The site on this peroxiredoxin family protein from Psychromonas poses a mixed chemical problem. Exposed leucine, methionine and isoleucine side chains lie among acids and lysines, so a binder has to cover a greasy patch while accommodating both kinds of charge around it.

Target sequence: MMIKYINADHLQDLMEAKKTCILNIVAAWCTDCTEQAKNVHSFAHSFTEKGISVFQINVQDEKNLFISPLHQQLTCLFGGHGFPRTILIKQGKIVDADNIEVISKKQLAQLADKFKKQLNLD

Starting design, a 70-residue minibinder: QRERERAERERFARWARRRLERLAEEAQPDPVSPEQFRFLYRLYKVSGSPRLAELIREIARKHGIDAEEQ

In silico complex, binder last:
């Protein structure tokens, strides 16, 4: 399953619905995000097989310019500047948001193992 | 443009207030992780509601967290 892009309203809905999911905050201008994209679909696939959705949200089309105040406020809510930022949400609560610039296949595999332990999977 | 952006910020502030109130009613891990507390504190700040300040202080006291580190 491909990573689904969501907008800021959808993200608020997911949190209100107490969803368990992984959120990847990216910026369209960010070269680290472009590099991560080469590896992120296999990361997402391992969670989708376990019923955990992986969502991605683009917050800036141009460097340092948020798409809207809502995108800016959501970015700040999850820890601020630093893309890509990969976040574990459990039942609508942030469990782990300090994963910045996890880009390579190896780094993403290590992050997947960490999140699966935090979700009591495996 | 400006009026629409102001309305969006106010809507988000109301959302943050309701979200913080809901999370406060739910069972929290004991102790609350630093990541979860930072998130709750940011919700409080976005909410713009001074009456929720005591709620945040109580959570910090209960879990031994220095709220000034936010």
């Amino acid at each position: 399953m491909m990573i689904k892009y969501i907008n800021a309203d959808h993200l608020q809905d997911l949190m209100e619905a107490k969803k368990t999911c992984i959120l990847n905050i990216v910026a369209a201008w960010c070269t680290d995000c472009t590099e991560q994209a080469k590896n992120v679909h296999s990361f997402a696939h391992s969670f989708t097989e376990k019923g955990i959705s992986v969502f991605q949200i683009n917050v800036q089309d141009e460097k340092n310019l948020f798409i809207s105040p809502l995108h800016q406020q959501l970015t700040c809510l999850f820890g601020g500047h630093g893309f890509p930022r990969t976040i574990l949400i459990k039942q609508g609560k942030i469990v782990d948001a300090d994963n910045i610039e996890v880009i390579s296949k190896k780094q993403l595999a290590q992050l997947a193992d960490k999140f699966k332990k935090q979700l009591n999977l495996d | 443009q400006r009026e629409r952006e102001r309305a969006e910020r106010e809507r988000f502030a109301r959302w943050a207030r309701r979200r913080l109130e809901r999370l406060a009613e739910e069972a929290q891990p004991d102790p609350v992780s630093p990541e979860q507390f930072r998130f709750l504190y940011r919700l409080y700040k976005v909410s713009g509601s001074p009456r929720l300040a005591e709620l945040i202080r109580e959570i910090a006291r209960k879990h031994g967290i220095d709220a000034e580190e936010q």

All structures and outcomes here were computed, and none was checked by experiment. Substitutions always refer to the binder.

At the start, the binder's first helix laid F12 against target Q12, L70, Q73 and L74, and W15 against target Q12, M15 and L77. Its second helix brought F39, R42 and L43 up to target L77.

## Design 1

R9L, R19E and E35Q together were predicted to bind better than the starting design. L9 stayed against target P69 but gave up Q73. E19 traded hydrogen bonds to the backbone of target M15 and G92 for a salt bridge with K18, and Q35 removed a negative charge near target D98. Binder R11 also shifted from target D9 to D13 and E16. Better charge matching may have helped, though no substitution was isolated. This became the running best.

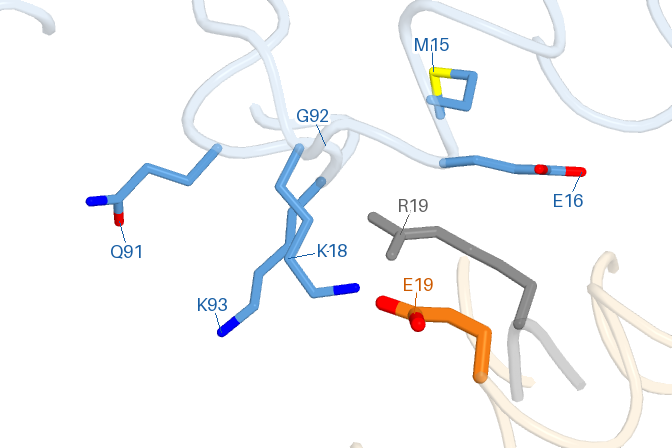
R19E near target M15, K18 and G92, with the old side chain gray, the new one orange and target residues blue. Each close-up shows one of several predicted models, with close polar atoms joined by dashes; the discussion ignores those that don't recur across predictions.

## Design 2

With W15Y, R22A and L23I, the design ranked far worse and could not be placed reliably on the target. W15 had covered target M15, E16 and L77, L23 had touched K93, and R22 had sat near the like-charged K18. Lost nonpolar coverage may have outweighed any relief of repulsion.

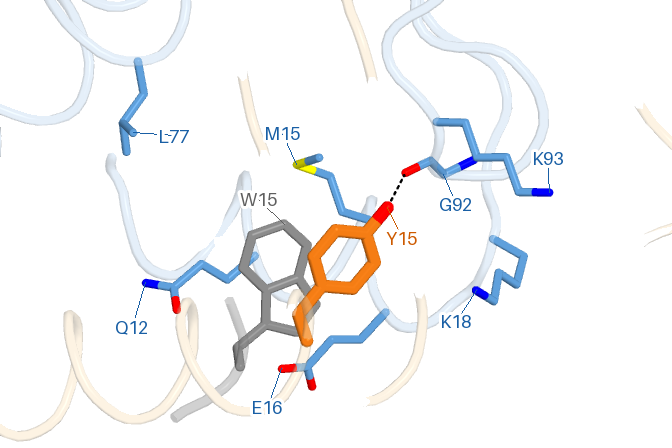
W15Y beside target M15, E16 and L77.

## Design 3

E8R alone was computed to be strongly unfavorable, leaving the binding mode uncertain. E8 had rested against target L70 and close to the acidic D9. Arginine would seem a better charge match, so the contacts do not explain this result.

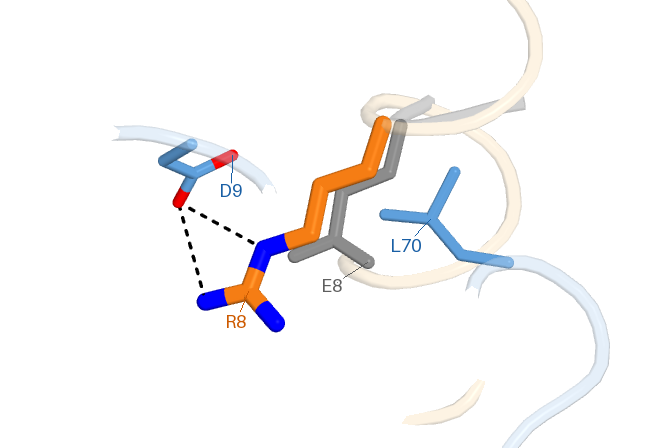
E8R beside target D9 and L70.

## Design 4

F12Y, F39V and R42F made a much poorer predicted binder, with no dependable placement. All three original residues had touched target L77, and F12 also lay against L70 and L74. A hydroxyl among those leucines could be costly, but the effects could not be separated.

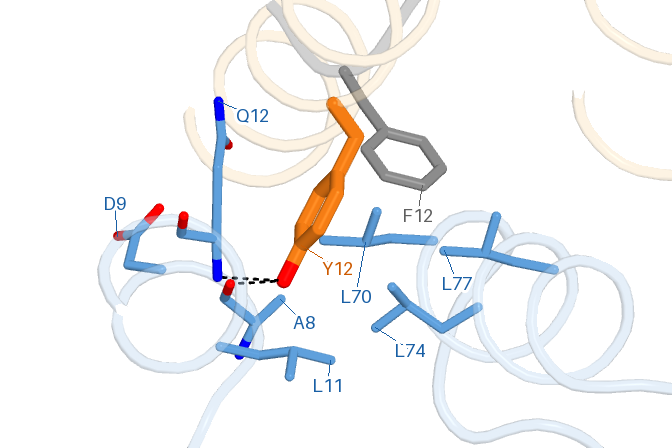
F12Y among target Q12, L70, L74 and L77.

## Design 5

F39V by itself ranked far below the running best, and its position on the target was unresolved. F39 had spanned target L77, K93 and I94. Valine has less reach, which may have mattered with the surrounding binder residues as they then stood.

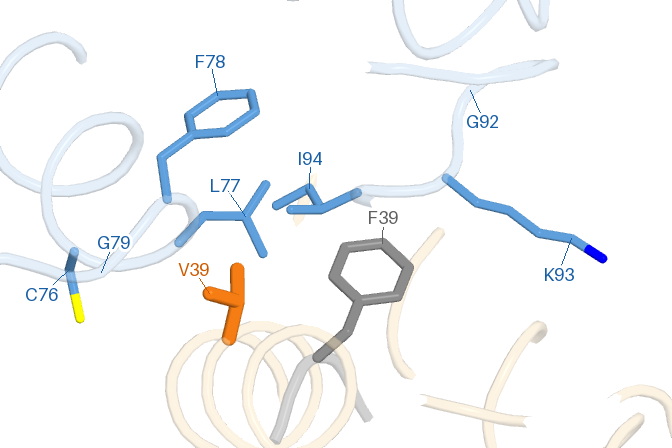
F39V, laid onto the earlier design's pose, near target L77, K93 and I94.

## Design 6

Under L9F, R11L and W15H, the modelled interface deteriorated sharply and lost any clear arrangement. Leucine could not make R11's salt bridges to target D13 and E16, histidine offered less surface than tryptophan for M15 and L77, and phenylalanine added bulk by P69. Any of these could have contributed.

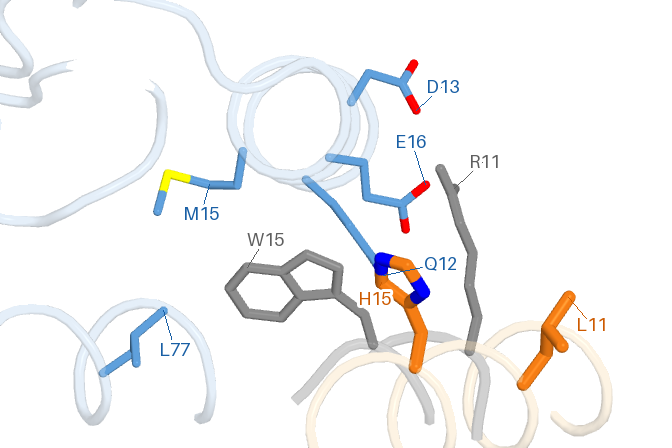
W15H and R11L, laid onto the earlier design's pose, near target D13, M15, E16 and L77.

## Design 7

R42N alone was predicted to bind far better and became the running best. R42 had lain against target L77 and G79. N42 kept touching L77 and hydrogen-bonded to the backbone of C76 and L77. Binder V46 gained contact with target Q73 and C76, while binder E8 left L70. The short amide probably suited the exposed backbone at this helix end and let the binder's second helix settle closer.

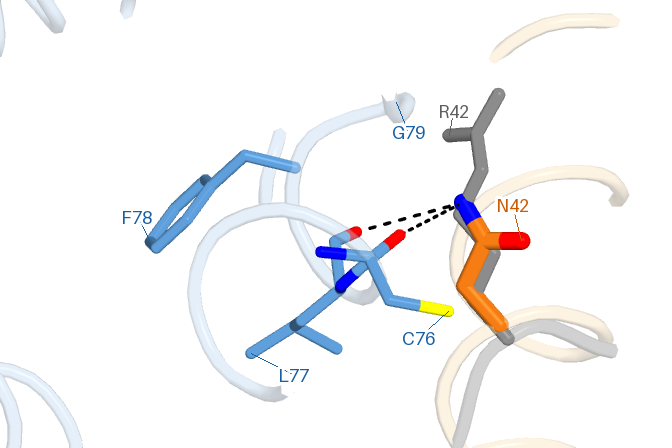
R42N beside target C76, L77 and G79.

## Design 8

F12M ranked far worse, with no trustworthy model of the complex. F12 had nestled among target Q12, L70, Q73, L74 and L77. Methionine is nonpolar too, but its flexible chain probably filled that space less well than a flat ring.

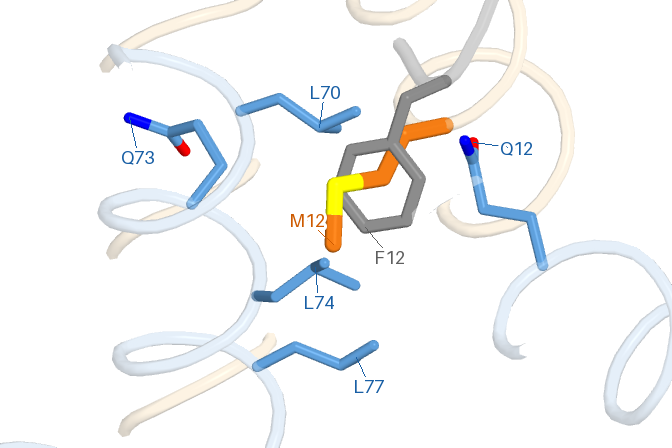
F12M among target Q12, L70, Q73, L74 and L77.

## Design 9

The combination of E8Y, E19K and L23M was computed to be highly unfavorable, and its placement was doubtful. K19 put a positive charge where glutamate had paired with target K18, a plausible cost. The changes near target D9 and K93 could not be judged separately.

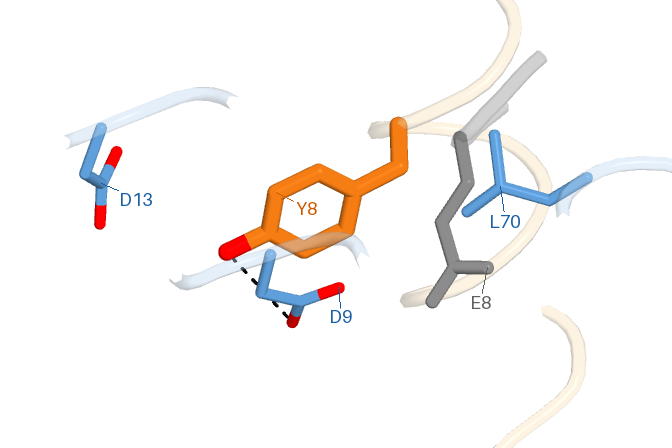
E8Y near target D9, D13 and L70.

## Design 10

L9H, R11K and F39L were predicted to bind much worse, without a settled orientation. They altered the contact with target P69, the salt bridges to D13 and E16, and the cover over L77, K93 and I94. The latter two substitutions were chemically conservative, and the cause remained unclear.

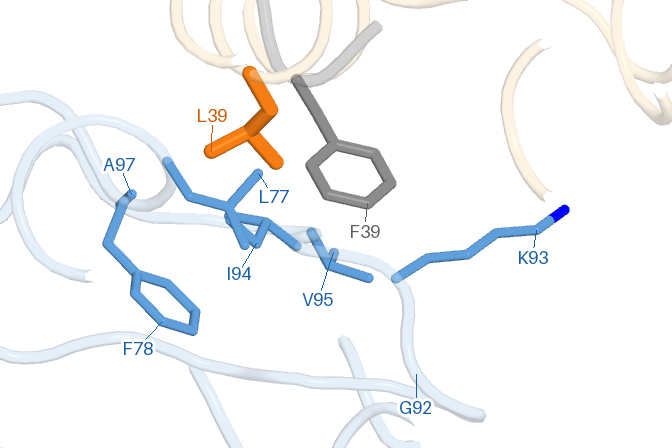
F39L, laid onto the earlier design's pose, near target L77, K93 and I94.

## Design 11

With F12T, the modelled interface deteriorated severely and became uncertain. Small and partly polar, threonine probably left much of target L70, L74 and L77 uncovered.

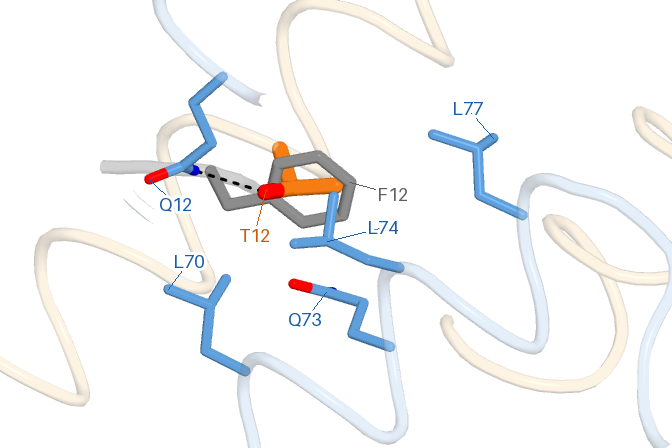
F12T facing target L70, L74 and L77.

## Design 12

F12I also gave a far poorer predicted binder that could not be positioned reliably. Isoleucine kept the position nonpolar, suggesting that the target's leucine cluster called for phenylalanine's size and shape as well.

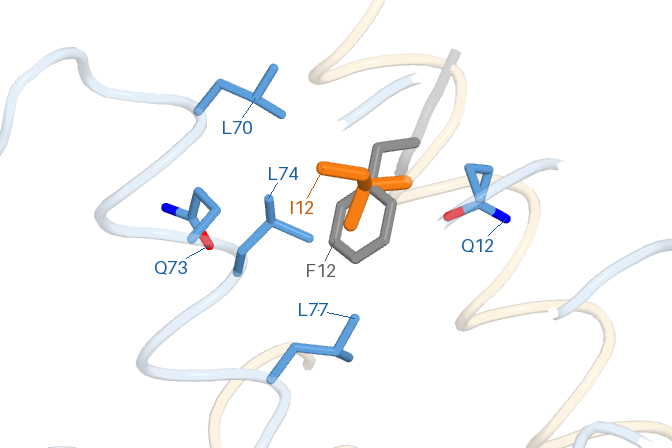
F12I among target Q12, L70, Q73, L74 and L77.

## Design 13

E8L, W15Y and V46S ranked far worse and yielded no credible complex. L8 removed an acid near target D9, but Y15 shrank the ring over M15 and L77, and S46 put a small polar group where valine had met Q73, C76 and L77. Reduced nonpolar contact was a plausible cause.

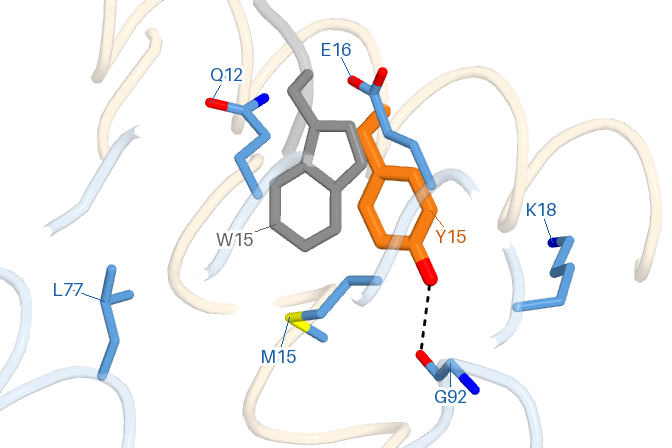
W15Y near target M15, E16 and L77.

## Design 14

E8R, F12L and N42S were predicted to bind worse than the running best. R8 formed a salt bridge with target D9 and touched L70, but L12 fell short of L77 and S42 lacked asparagine's backbone hydrogen bonds. Binder E19 lost target K18 and binder V46 lost Q73. These losses apparently outweighed the gains, which included hydrogen bonds from binder E5 to target S68 and L70.

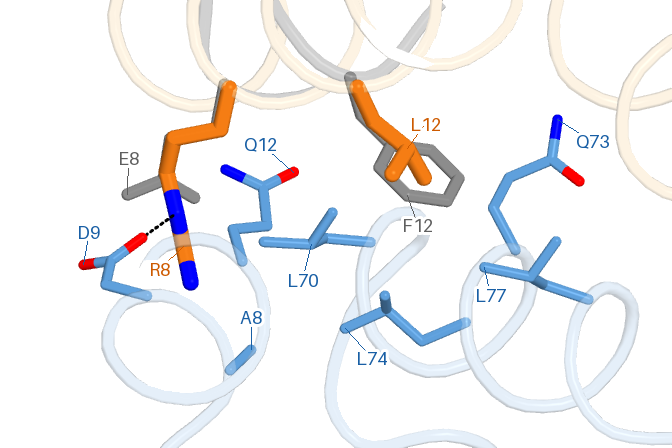
F12L and E8R near target D9, L70, L74 and L77.

## Design 15

For L9M, F12M and W15H, the computed outcome was very unfavorable, with the binder's location in doubt. Beyond the change by target P69, both large rings covering the surface from L70 to M15 were replaced. F12M had already been enough for a similar drop alone.

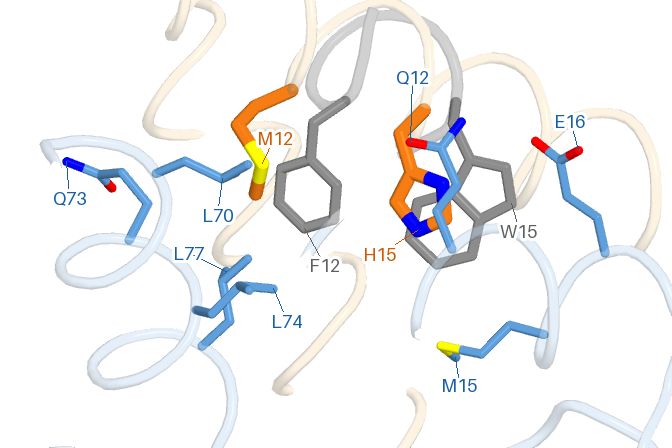
F12M and W15H near target M15, L70, L74 and L77.

## Design 16

With R2P, E8R and H63N, the modelled interface improved, giving a new running best. R8 replaced repulsion from target D9 with a salt bridge and lay against L70, which binder L9 now also reached. Positions 2 and 63 had no lasting target contact before or after. E8R had fared badly alone in design 3, so its effect probably depended on context, perhaps on N42 or these two accompanying substitutions.

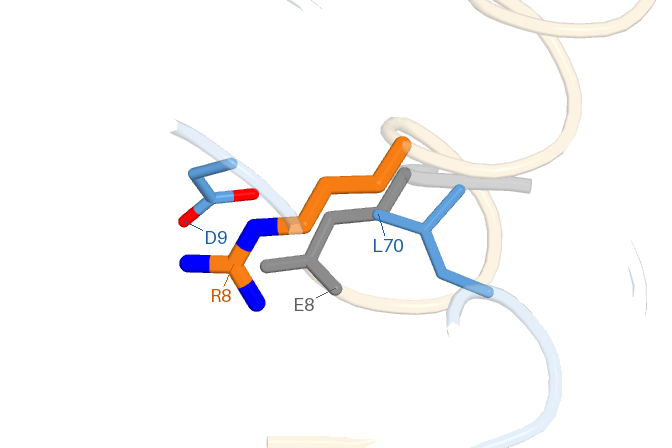
E8R next to target D9 and L70.

## Design 17

V32I, F39V and E68D ranked better and were carried forward. V39 touched only target I94, giving up L77 and K93, and binder R22 came near the like-charged K93. Loop positions 32 and 68 made no consistent target contact either way. The contacts do not explain the gain, though binder N42 and V46, both against target L77, may have made the large ring dispensable in a way it was not in design 5.

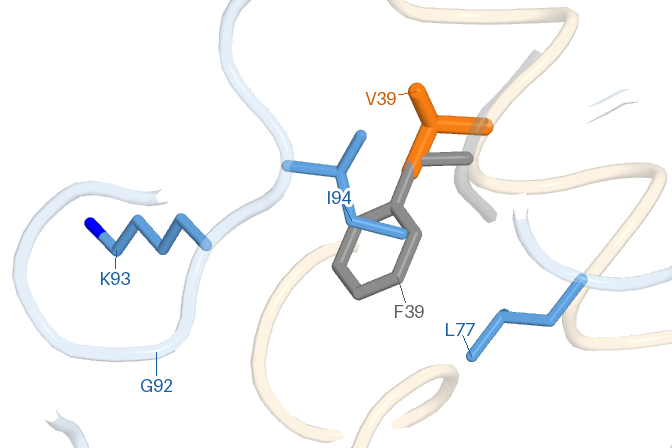
F39V near target L77, K93 and I94.

## What the target wants

Design 17 was the best overall, ranking far above the start with a confidently predicted interface. It carried R2P, E8R, R9L, R19E, V32I, E35Q, F39V, R42N, H63N and E68D.

Final sequence: QPERERARLERFARWARRELERLAEEAQPDPISPQQFRVLYNLYKVSGSPRLAELIREIARKNGIDADEQ

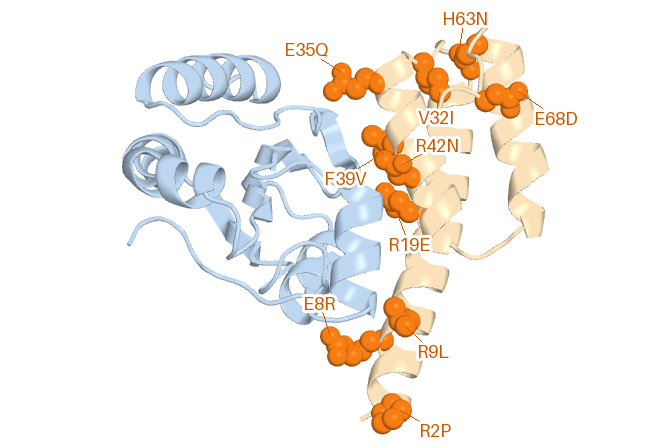
The final complex, with the target pale blue, the binder pale orange and side chains that differ from the start as orange spheres.

The predictions favored a nonpolar core around target L77, built from binder F12, W15, L43 and V46. Phenylalanine at 12 had the firmest support, since methionine, threonine and isoleucine each ranked far worse alone. Tryptophan at 15 also looked worth keeping, although its replacements always came with other substitutions. At 42, asparagine, able to hydrogen-bond to the target backbone at L77, gave the one large isolated gain.

Around that core, the favored designs matched the target's charges, with binder R8 facing D9, R11 facing D13 and E16, E19 facing K18, E26 facing K93 and R38 facing D98. Neutral binder Q35 hydrogen-bonded to target V95 and D96, and binder L9 covered target P69 and L70. These features were not tested successfully in isolation.

The predictions argued against shrinking the rings at binder positions 12 and 15, making the core more polar, or removing the salt bridges at its rim. They also cautioned against treating R8 or V39 as transferable gains, because each ranked far worse alone and appeared in an improved design only after N42 was in place and alongside other substitutions.